Interviewer: The starting design is an 87-residue minibinder: DIREFIRRKAERLRRYYRERGSDEGEDFIEYLEEQAGRYLERRDYRRLLRFIRQFFREVRDNFGGENREIERFKRELERRVRREIRR

Its target is an acetyltransferase-like protein from Deinococcus: MTGDLQVRNDAAQSRYELTQGGEVLGYAEYEAQGDTLDFTHTQVSEEHQGEGLGERLVRGALDDVRAQGQKVIASCPFVGSFIRKHAEYGDLLA

A model of the two together, with the target as the first chain:
Amino acid sequence: MTGDLQVRNDAAQSRYELTQGGEVLGYAEYEAQGDTLDFTHTQVSEEHQGEGLGERLVRGALDDVRAQGQKVIASCPFVGSFIRKHAEYGDLLA
Amino acid sequence: DIREFIRRKAERLRRYYRERGSDEGEDFIEYLEEQAGRYLERRDYRRLLRFIRQFFREVRDNFGGENREIERFKRELERRVRREIRR
């Protein structure tokens, strides 16, 4: 059951987090540069790798970036690969 | 050359991930081939080296486990790219 999965921006730590019941299952770190977020590293906890959670995390993060009117630099290859596969996010690239 | 080295090793790694049912892993290796190809076309070996290091960090942190073949591929690829930077 994947209920209660949420993606949220923890601006104090400069990262988006994928959480379930308060537990952080993975995160996507960024460096803010004005209205552009440079995503630098993505990590899913070892016990949850291979379950599609990394893509869920990045999708939620990019959806929020769009909602905030921001742009993206994909220094993190995981985010870059996601955008290559999901062209609807290509307009976010700075 | 570096392009042919990547092609051969990527082919093996795509098969590795396919056999384990990891479409994400297979797609991620395809991304390596595309991005490395672009840097090689421009002879931008410094950015290629940086990309390679970040790429394999993401493999480690998102696609599971230690894999000696992947580590050997990473080390040899970095060695070849560093050699070009020194030319």
């Amino acid at each position: 059951m994947t209920g209660d999965l949420q993606v949220r921006n923890d601006a104090a730590q400069s990262r988006y987090e994928l959480t379930q019941g308060g537990e952080v299952l993975g995160y996507a770190e960024y460096e803010a540069q004005g209205d552009t977020l440079d995503f630098t590293h993505t990590q899913v906890s070892e016990e949850h790798q291979g379950e599609g959670l990394g893509e869920r995390l990045v999708r939620g993060a990019l959806d929020d970036v769009r909602a905030q009117g921001q742009k993206v630099i994909a220094s993190c290859p995981f985010v870059g690969s996601f955008i290559r596969k999901h062209a609807e996010y290509g307009d976010l690239l700075a | 050359d570096i392009r042919e080295f990547i092609r051969r090793k990527a082919e093996r790694l795509r098969r590795y991930y396919r056999e384990r049912g990891s479409d994400e892993g297979e797609d991620f290796i395809e991304y390596l081939e595309e991005q490395a190809g672009r840097y090689l076309e421009r002879r931008d070996y410094r950015r290629l080296l940086r990309f390679i290091r970040q790429f394999f960090r993401e493999v480690r942190d998102n696609f599971g486990g230690e894999n000696r073949e992947i580590e050997r591929f990473k080390r040899e690829l970095e060695r070849r790219v560093r050699r070009e930077i020194r030319r």

How does the binder sit?

Designer: All structures and outcomes here are computed, not measured. The binder's second and third helices gather Phe28, Tyr31, Phe51, Phe55 and Phe63 around target Pro77 and Phe78. Helix 2 also forms salt bridges with target Arg84 and Lys85, while helix 3 hydrogen-bonds to the target strand running from His41 to Val44. Each round builds on the template, the best design so far.

Interviewer: Does Y31M make this a better binder?

Designer: No, a far worse one by prediction. In helix 2, Tyr31 lies against target Pro77, Gly80, Ser81 and Arg84. With methionine, no reliable pose emerges, perhaps because a flexible chain cannot replace that broad ring.

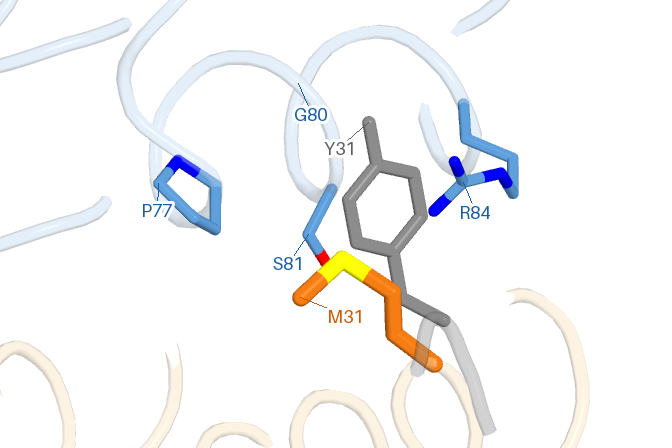
Y31M, with the old side chain gray, the new one orange, and target Pro77, Gly80, Ser81 and Arg84 blue. The close-ups each come from a single predicted structure, whose polar contacts are dashed; the discussion ignores those that don't recur across predictions.

Interviewer: Does E58D weaken binding?

Designer: No, it strengthens predicted binding and enters the template. Glu58, in helix 3, reaches target His41, Thr42 and Cys76 through Phe78. The shorter aspartate settles against Phe78 and hydrogen-bonds to its backbone. A carboxylate plausibly suits the exposed amide near the start of that target helix.

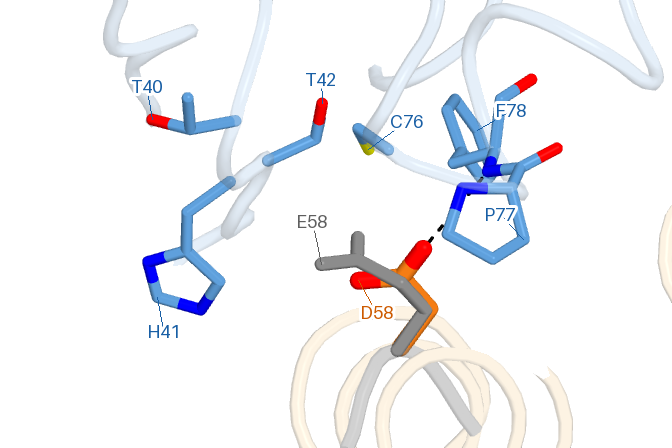
E58D beside target His41, Thr42, Cys76, Pro77 and Phe78.

Interviewer: How does N62Y compare with the template in affinity?

Designer: It is predicted to fall far short. Asn62, in helix 3, hydrogen-bonds to the backbone of target Thr42 and Val44. Tyrosine touches Val44 and Phe78 without those bonds, and binder Asp58 and Phe63 lose their packing against target Phe78, which suggests crowding.

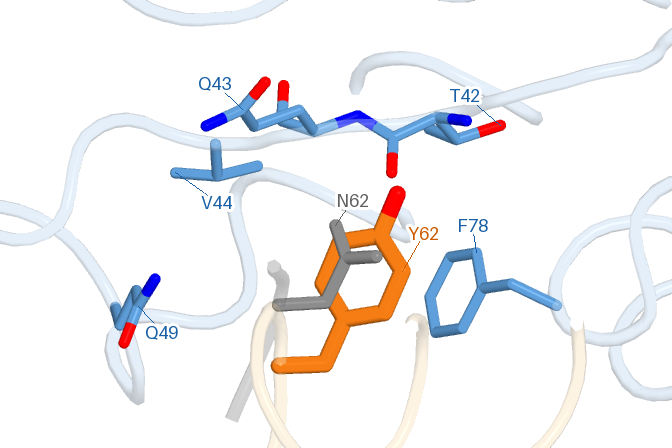
N62Y near target Thr42, Val44 and Phe78.

Interviewer: I'm tempted to drop E26D with Q54A. Would I miss a better binder?

Designer: No, predicted binding declines. Position 26, in helix 2, has no lasting target contact either way. In helix 3, alanine touches target Pro77 as Gln54 does, but binder Asn62 stops resting against target Thr42. This round cannot separate the substitutions.

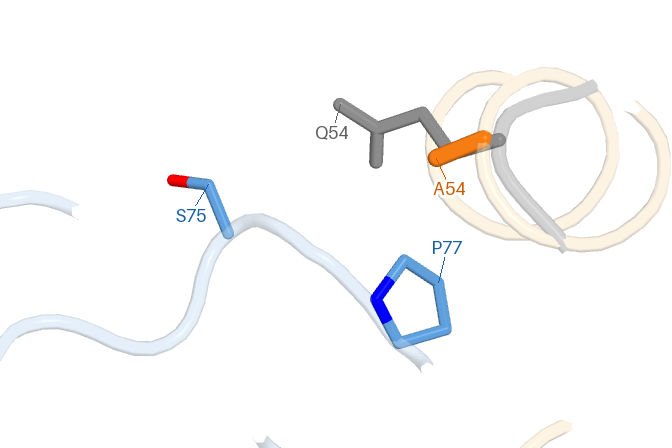
Q54A beside target Ser75 and Pro77.

Interviewer: Is Q54A alone stronger or weaker than the template?

Designer: Much weaker, as modelled. Position 54 shifts from target Pro77 to Ser75, and binder Tyr31 leaves target Arg84. New contacts, including a salt bridge from binder Arg50 to target Asp38, apparently cannot compensate. Glutamine's length may help seat the helix.

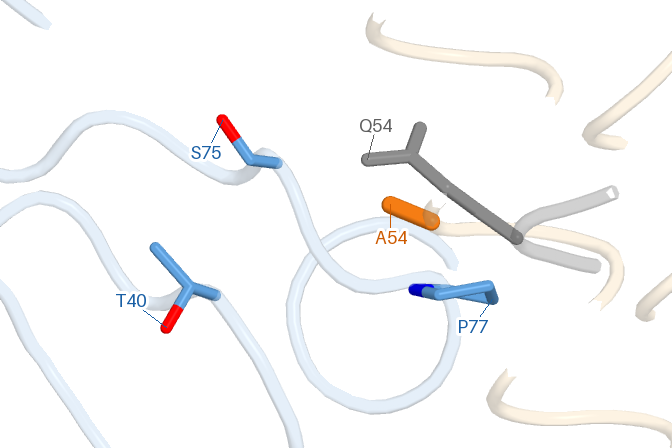
Q54A with target Thr40, Ser75 and Pro77.

Interviewer: Does D1S with R8E impair binding?

Designer: No, computed binding is about the same, and the template stands. These sites, at the amino terminus and in helix 1, engage the target neither before nor after.

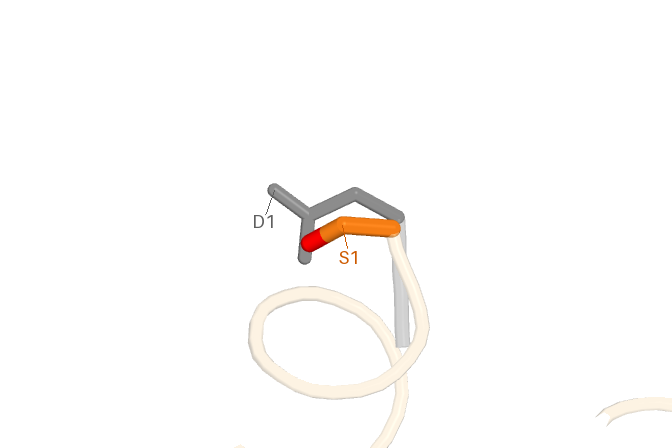
D1S, with no target residue close enough to draw.

Interviewer: Does F5V make a better binder?

Designer: No, the prediction is essentially no different, so Phe5 stays. Neither side chain at this helix 1 position holds a target contact.

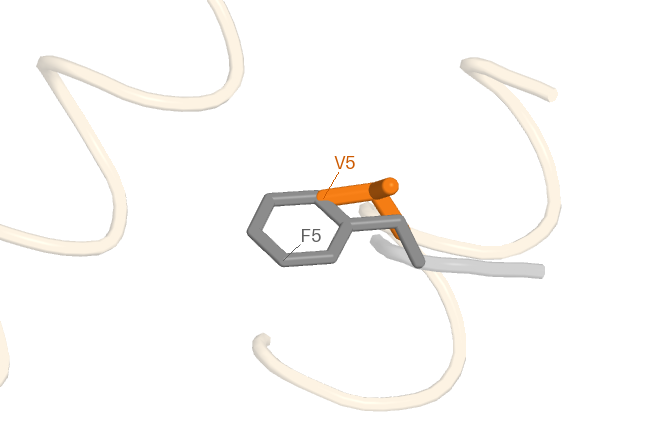
F5V, with no target residue nearby.

Interviewer: Does D58F weaken binding?

Designer: Yes, severely in the prediction, with no dependable pose. Phenylalanine cannot reproduce aspartate's hydrogen bond to the target Phe78 backbone, and is probably too bulky where even glutamate fares worse.

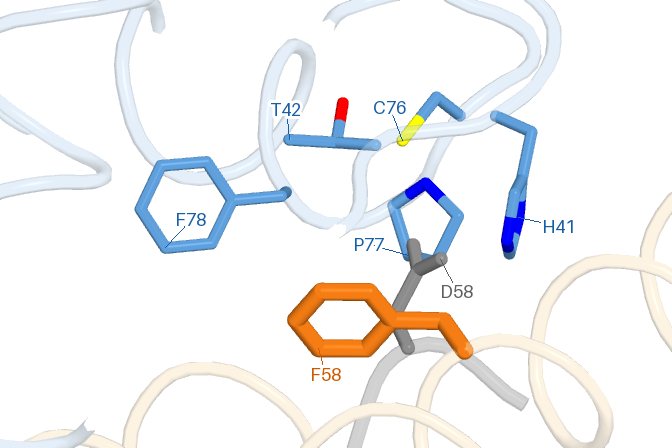
D58F among target His41, Thr42, Cys76, Pro77 and Phe78.

Interviewer: How does E24G compare with the template?

Designer: It outperforms it in predicted affinity and is carried forward. Glu24, in a binder loop, presses against the similarly negative target Glu55. Glycine removes that contact, and binder Asp23 gains a backbone hydrogen bond with target Gly50. Both reduced repulsion and a more pliable loop may contribute.

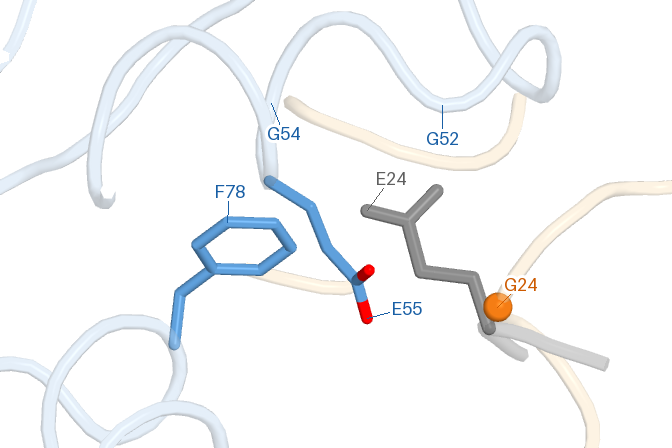
E24G near target Gly52, Gly54, Glu55 and Phe78.

Interviewer: Would skipping Y31R mean missing a better binder?

Designer: No, expected binding drops sharply, and the variant cannot be placed with confidence. Arginine removes the ring lying on target Pro77 and may bring unwelcome positive charge toward target Arg84 and Lys85.

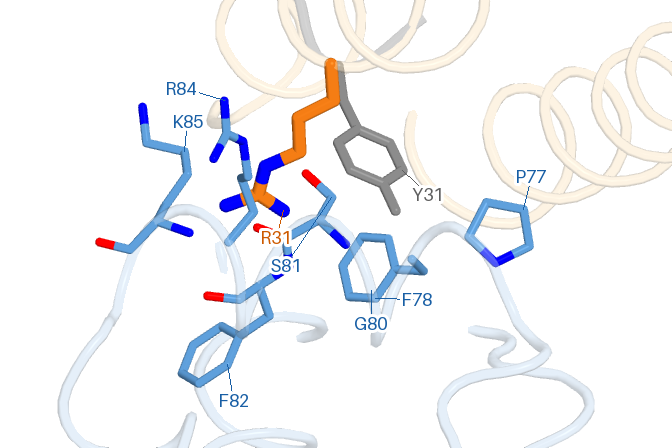
Y31R laid onto the earlier design's pose, near target Pro77, Ser81, Arg84 and Lys85.

Interviewer: Which describes D61P, stronger or weaker?

Designer: Far weaker, by prediction. Late in helix 3, proline keeps Asp61's contacts with target Gln43, Val44 and Gln49 but loses its hydrogen bond to His41. Binder Arg57 also loses packing against His41, and binder Gly64 its bond to Gln49. Proline may distort the helix end.

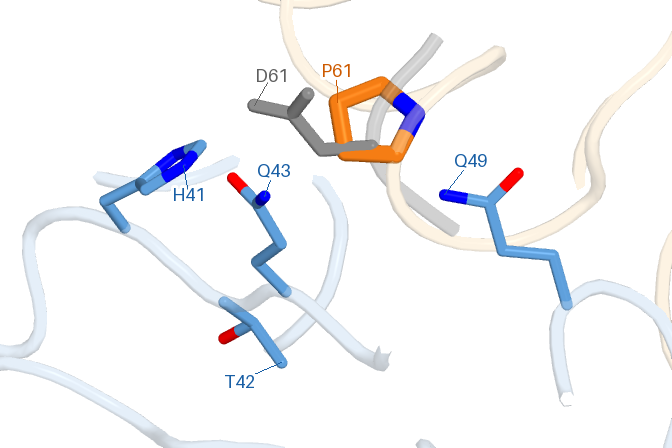
D61P beside target His41, Thr42, Gln43 and Gln49.

Interviewer: Does F28W impair binding?

Designer: Yes, modelled binding is badly impaired. Phe28, in helix 2, nestles against target Pro77, Phe78 and Ser81. Tryptophan yields no trustworthy pose, suggesting there is too little room for a larger ring.

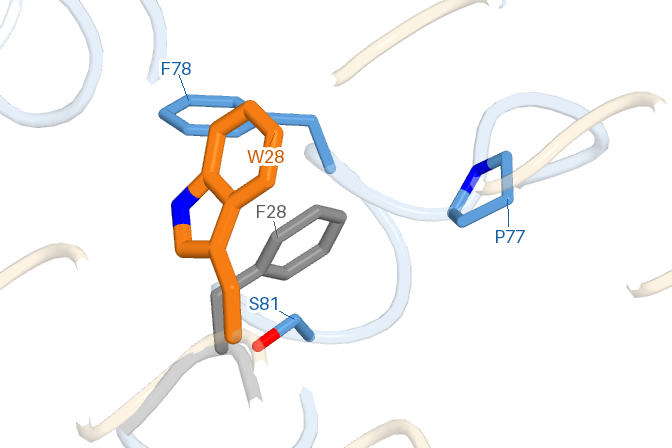
F28W laid onto the earlier design's pose, with target Pro77, Phe78 and Ser81.

Interviewer: Does Y31M improve the current template?

Designer: No, it is again predicted to be far worse, with its placement uncertain. Tyrosine's coverage of the target helix seems just as necessary with Asp58 and Gly24 present.

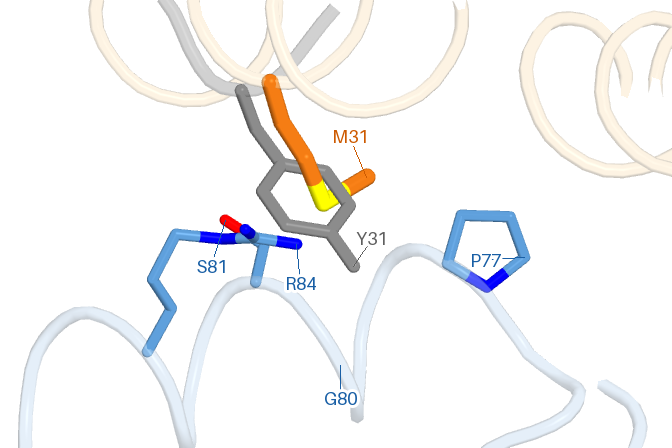
Y31M with target Pro77, Gly80, Ser81 and Arg84.

Interviewer: Does R43G with Q54A weaken binding?

Designer: Yes, the prediction is worse. Loop position 43 has no stable target contact either way, and position 54 still touches target Pro77. The contacts don't explain the decline, though it agrees with the earlier Ala54 variants.

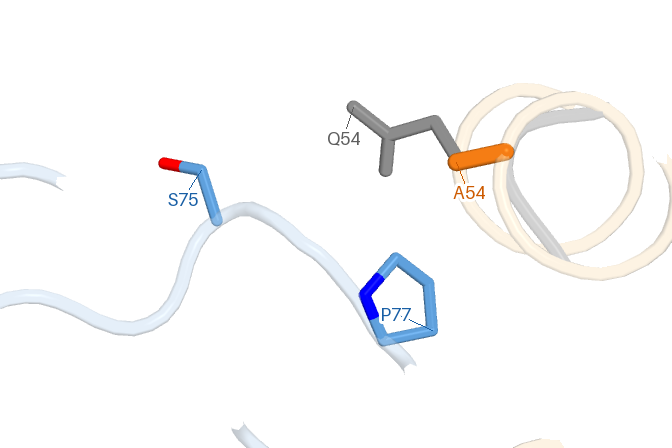
Q54A next to target Ser75 and Pro77.

Interviewer: How does R38E with N62V compare?

Designer: It beats the template in predicted affinity, so both substitutions stay. In helix 2, Arg38 sits near the likewise positive target Arg84; glutamate ends that pairing without forming a lasting contact. Valine gives up Asn62's hydrogen bond to target Thr42, but still rests against Thr42 and Phe78 and keeps the backbone bond with Gly50. Binder Arg60 gains a backbone bond to target Gln49. Charge relief, compact hydrophobic packing or both could be responsible.

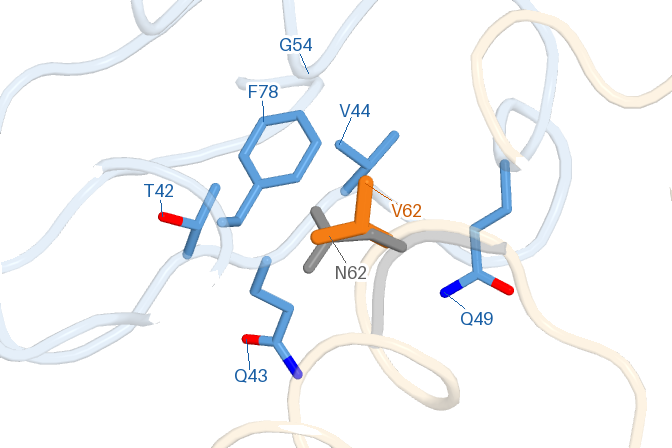
N62V among target Thr42, Val44, Gln49 and Phe78.

Interviewer: Would dropping R57Y cost me a better binder?

Designer: No, computed binding declines. Arg57, in helix 3, lies against target His41 and hydrogen-bonds to it. Tyrosine sustains neither contact, and new packing between binder Asp61 and that histidine seems insufficient to compensate.

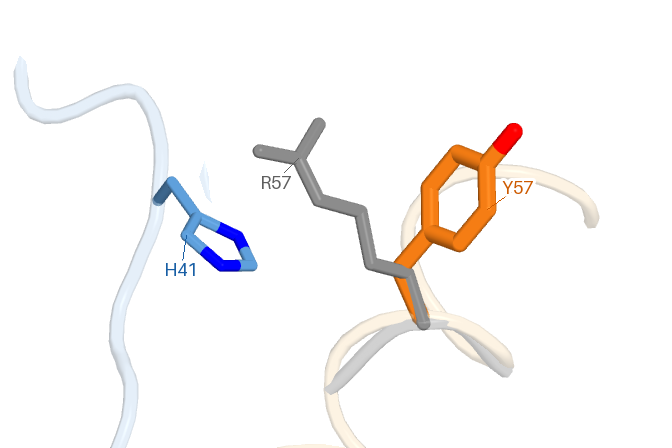
R57Y near target His41.

Interviewer: Is D23L with D61S stronger or weaker?

Designer: Neither; predicted binding is about equivalent, so the template stays. In the loop, Leu23 preserves aspartate's contacts with target Gly50, Glu51 and Gly52. Ser61 trades the bond to target His41 for bonds to Thr42 and Gln43, retaining those to Val44 and Gln49. Both sites work partly through their backbone, which may explain the tolerance.

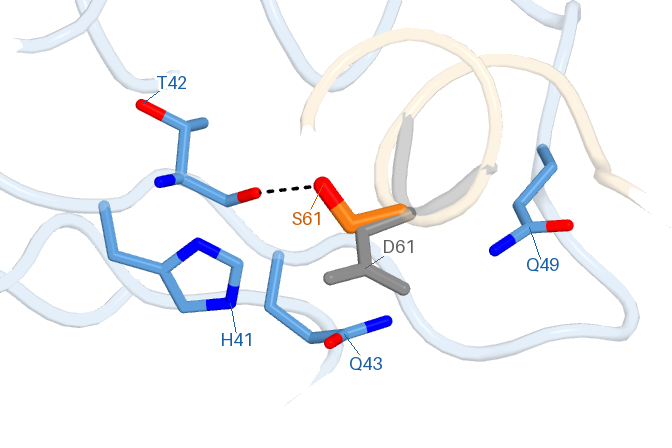
D61S beside target His41, Thr42, Gln43 and Gln49.

Interviewer: Which design comes out best?

Designer: The one carrying E24G, R38E, E58D and N62V, which has a confidently modelled interface and is predicted to bind far better than the start: DIREFIRRKAERLRRYYRERGSDGGEDFIEYLEEQAGEYLERRDYRRLLRFIRQFFRDVRDVFGGENREIERFKRELERRVRREIRR

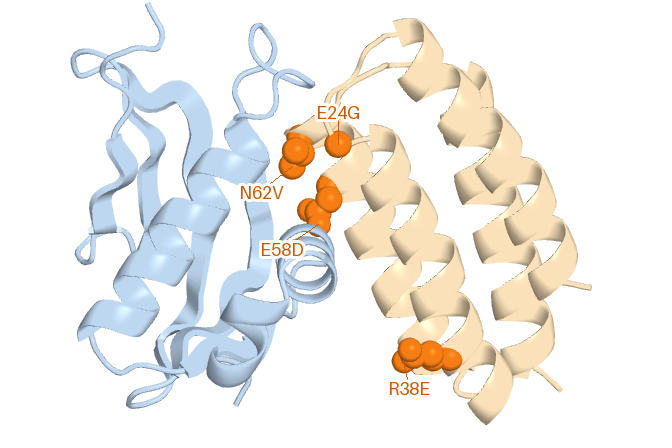
The final complex, target pale blue and binder pale orange, with side chains that differ from the start as orange spheres.

Interviewer: What does this target want from a binder?

Designer: The predictions favor a closely fitted aromatic cluster around target Pro77 and Phe78. That means binder Phe28 and Tyr31, supported by Gln54, alongside the untested Phe51, Phe55 and Phe63. They favor a short aspartate at 58 for the target Phe78 backbone, arginine at 57 for target His41, a small polar residue at 61 and a compact one at 62.

At the rim, the preferred design keeps acidic residues facing target Arg84 and Lys85, and avoids like charges near target Glu55 and, with less certain benefit, Arg84. The predictions disfavor extra bulk at binder positions 28, 58 and 62, losing the ring at 31, alanine at 54 and proline at 61.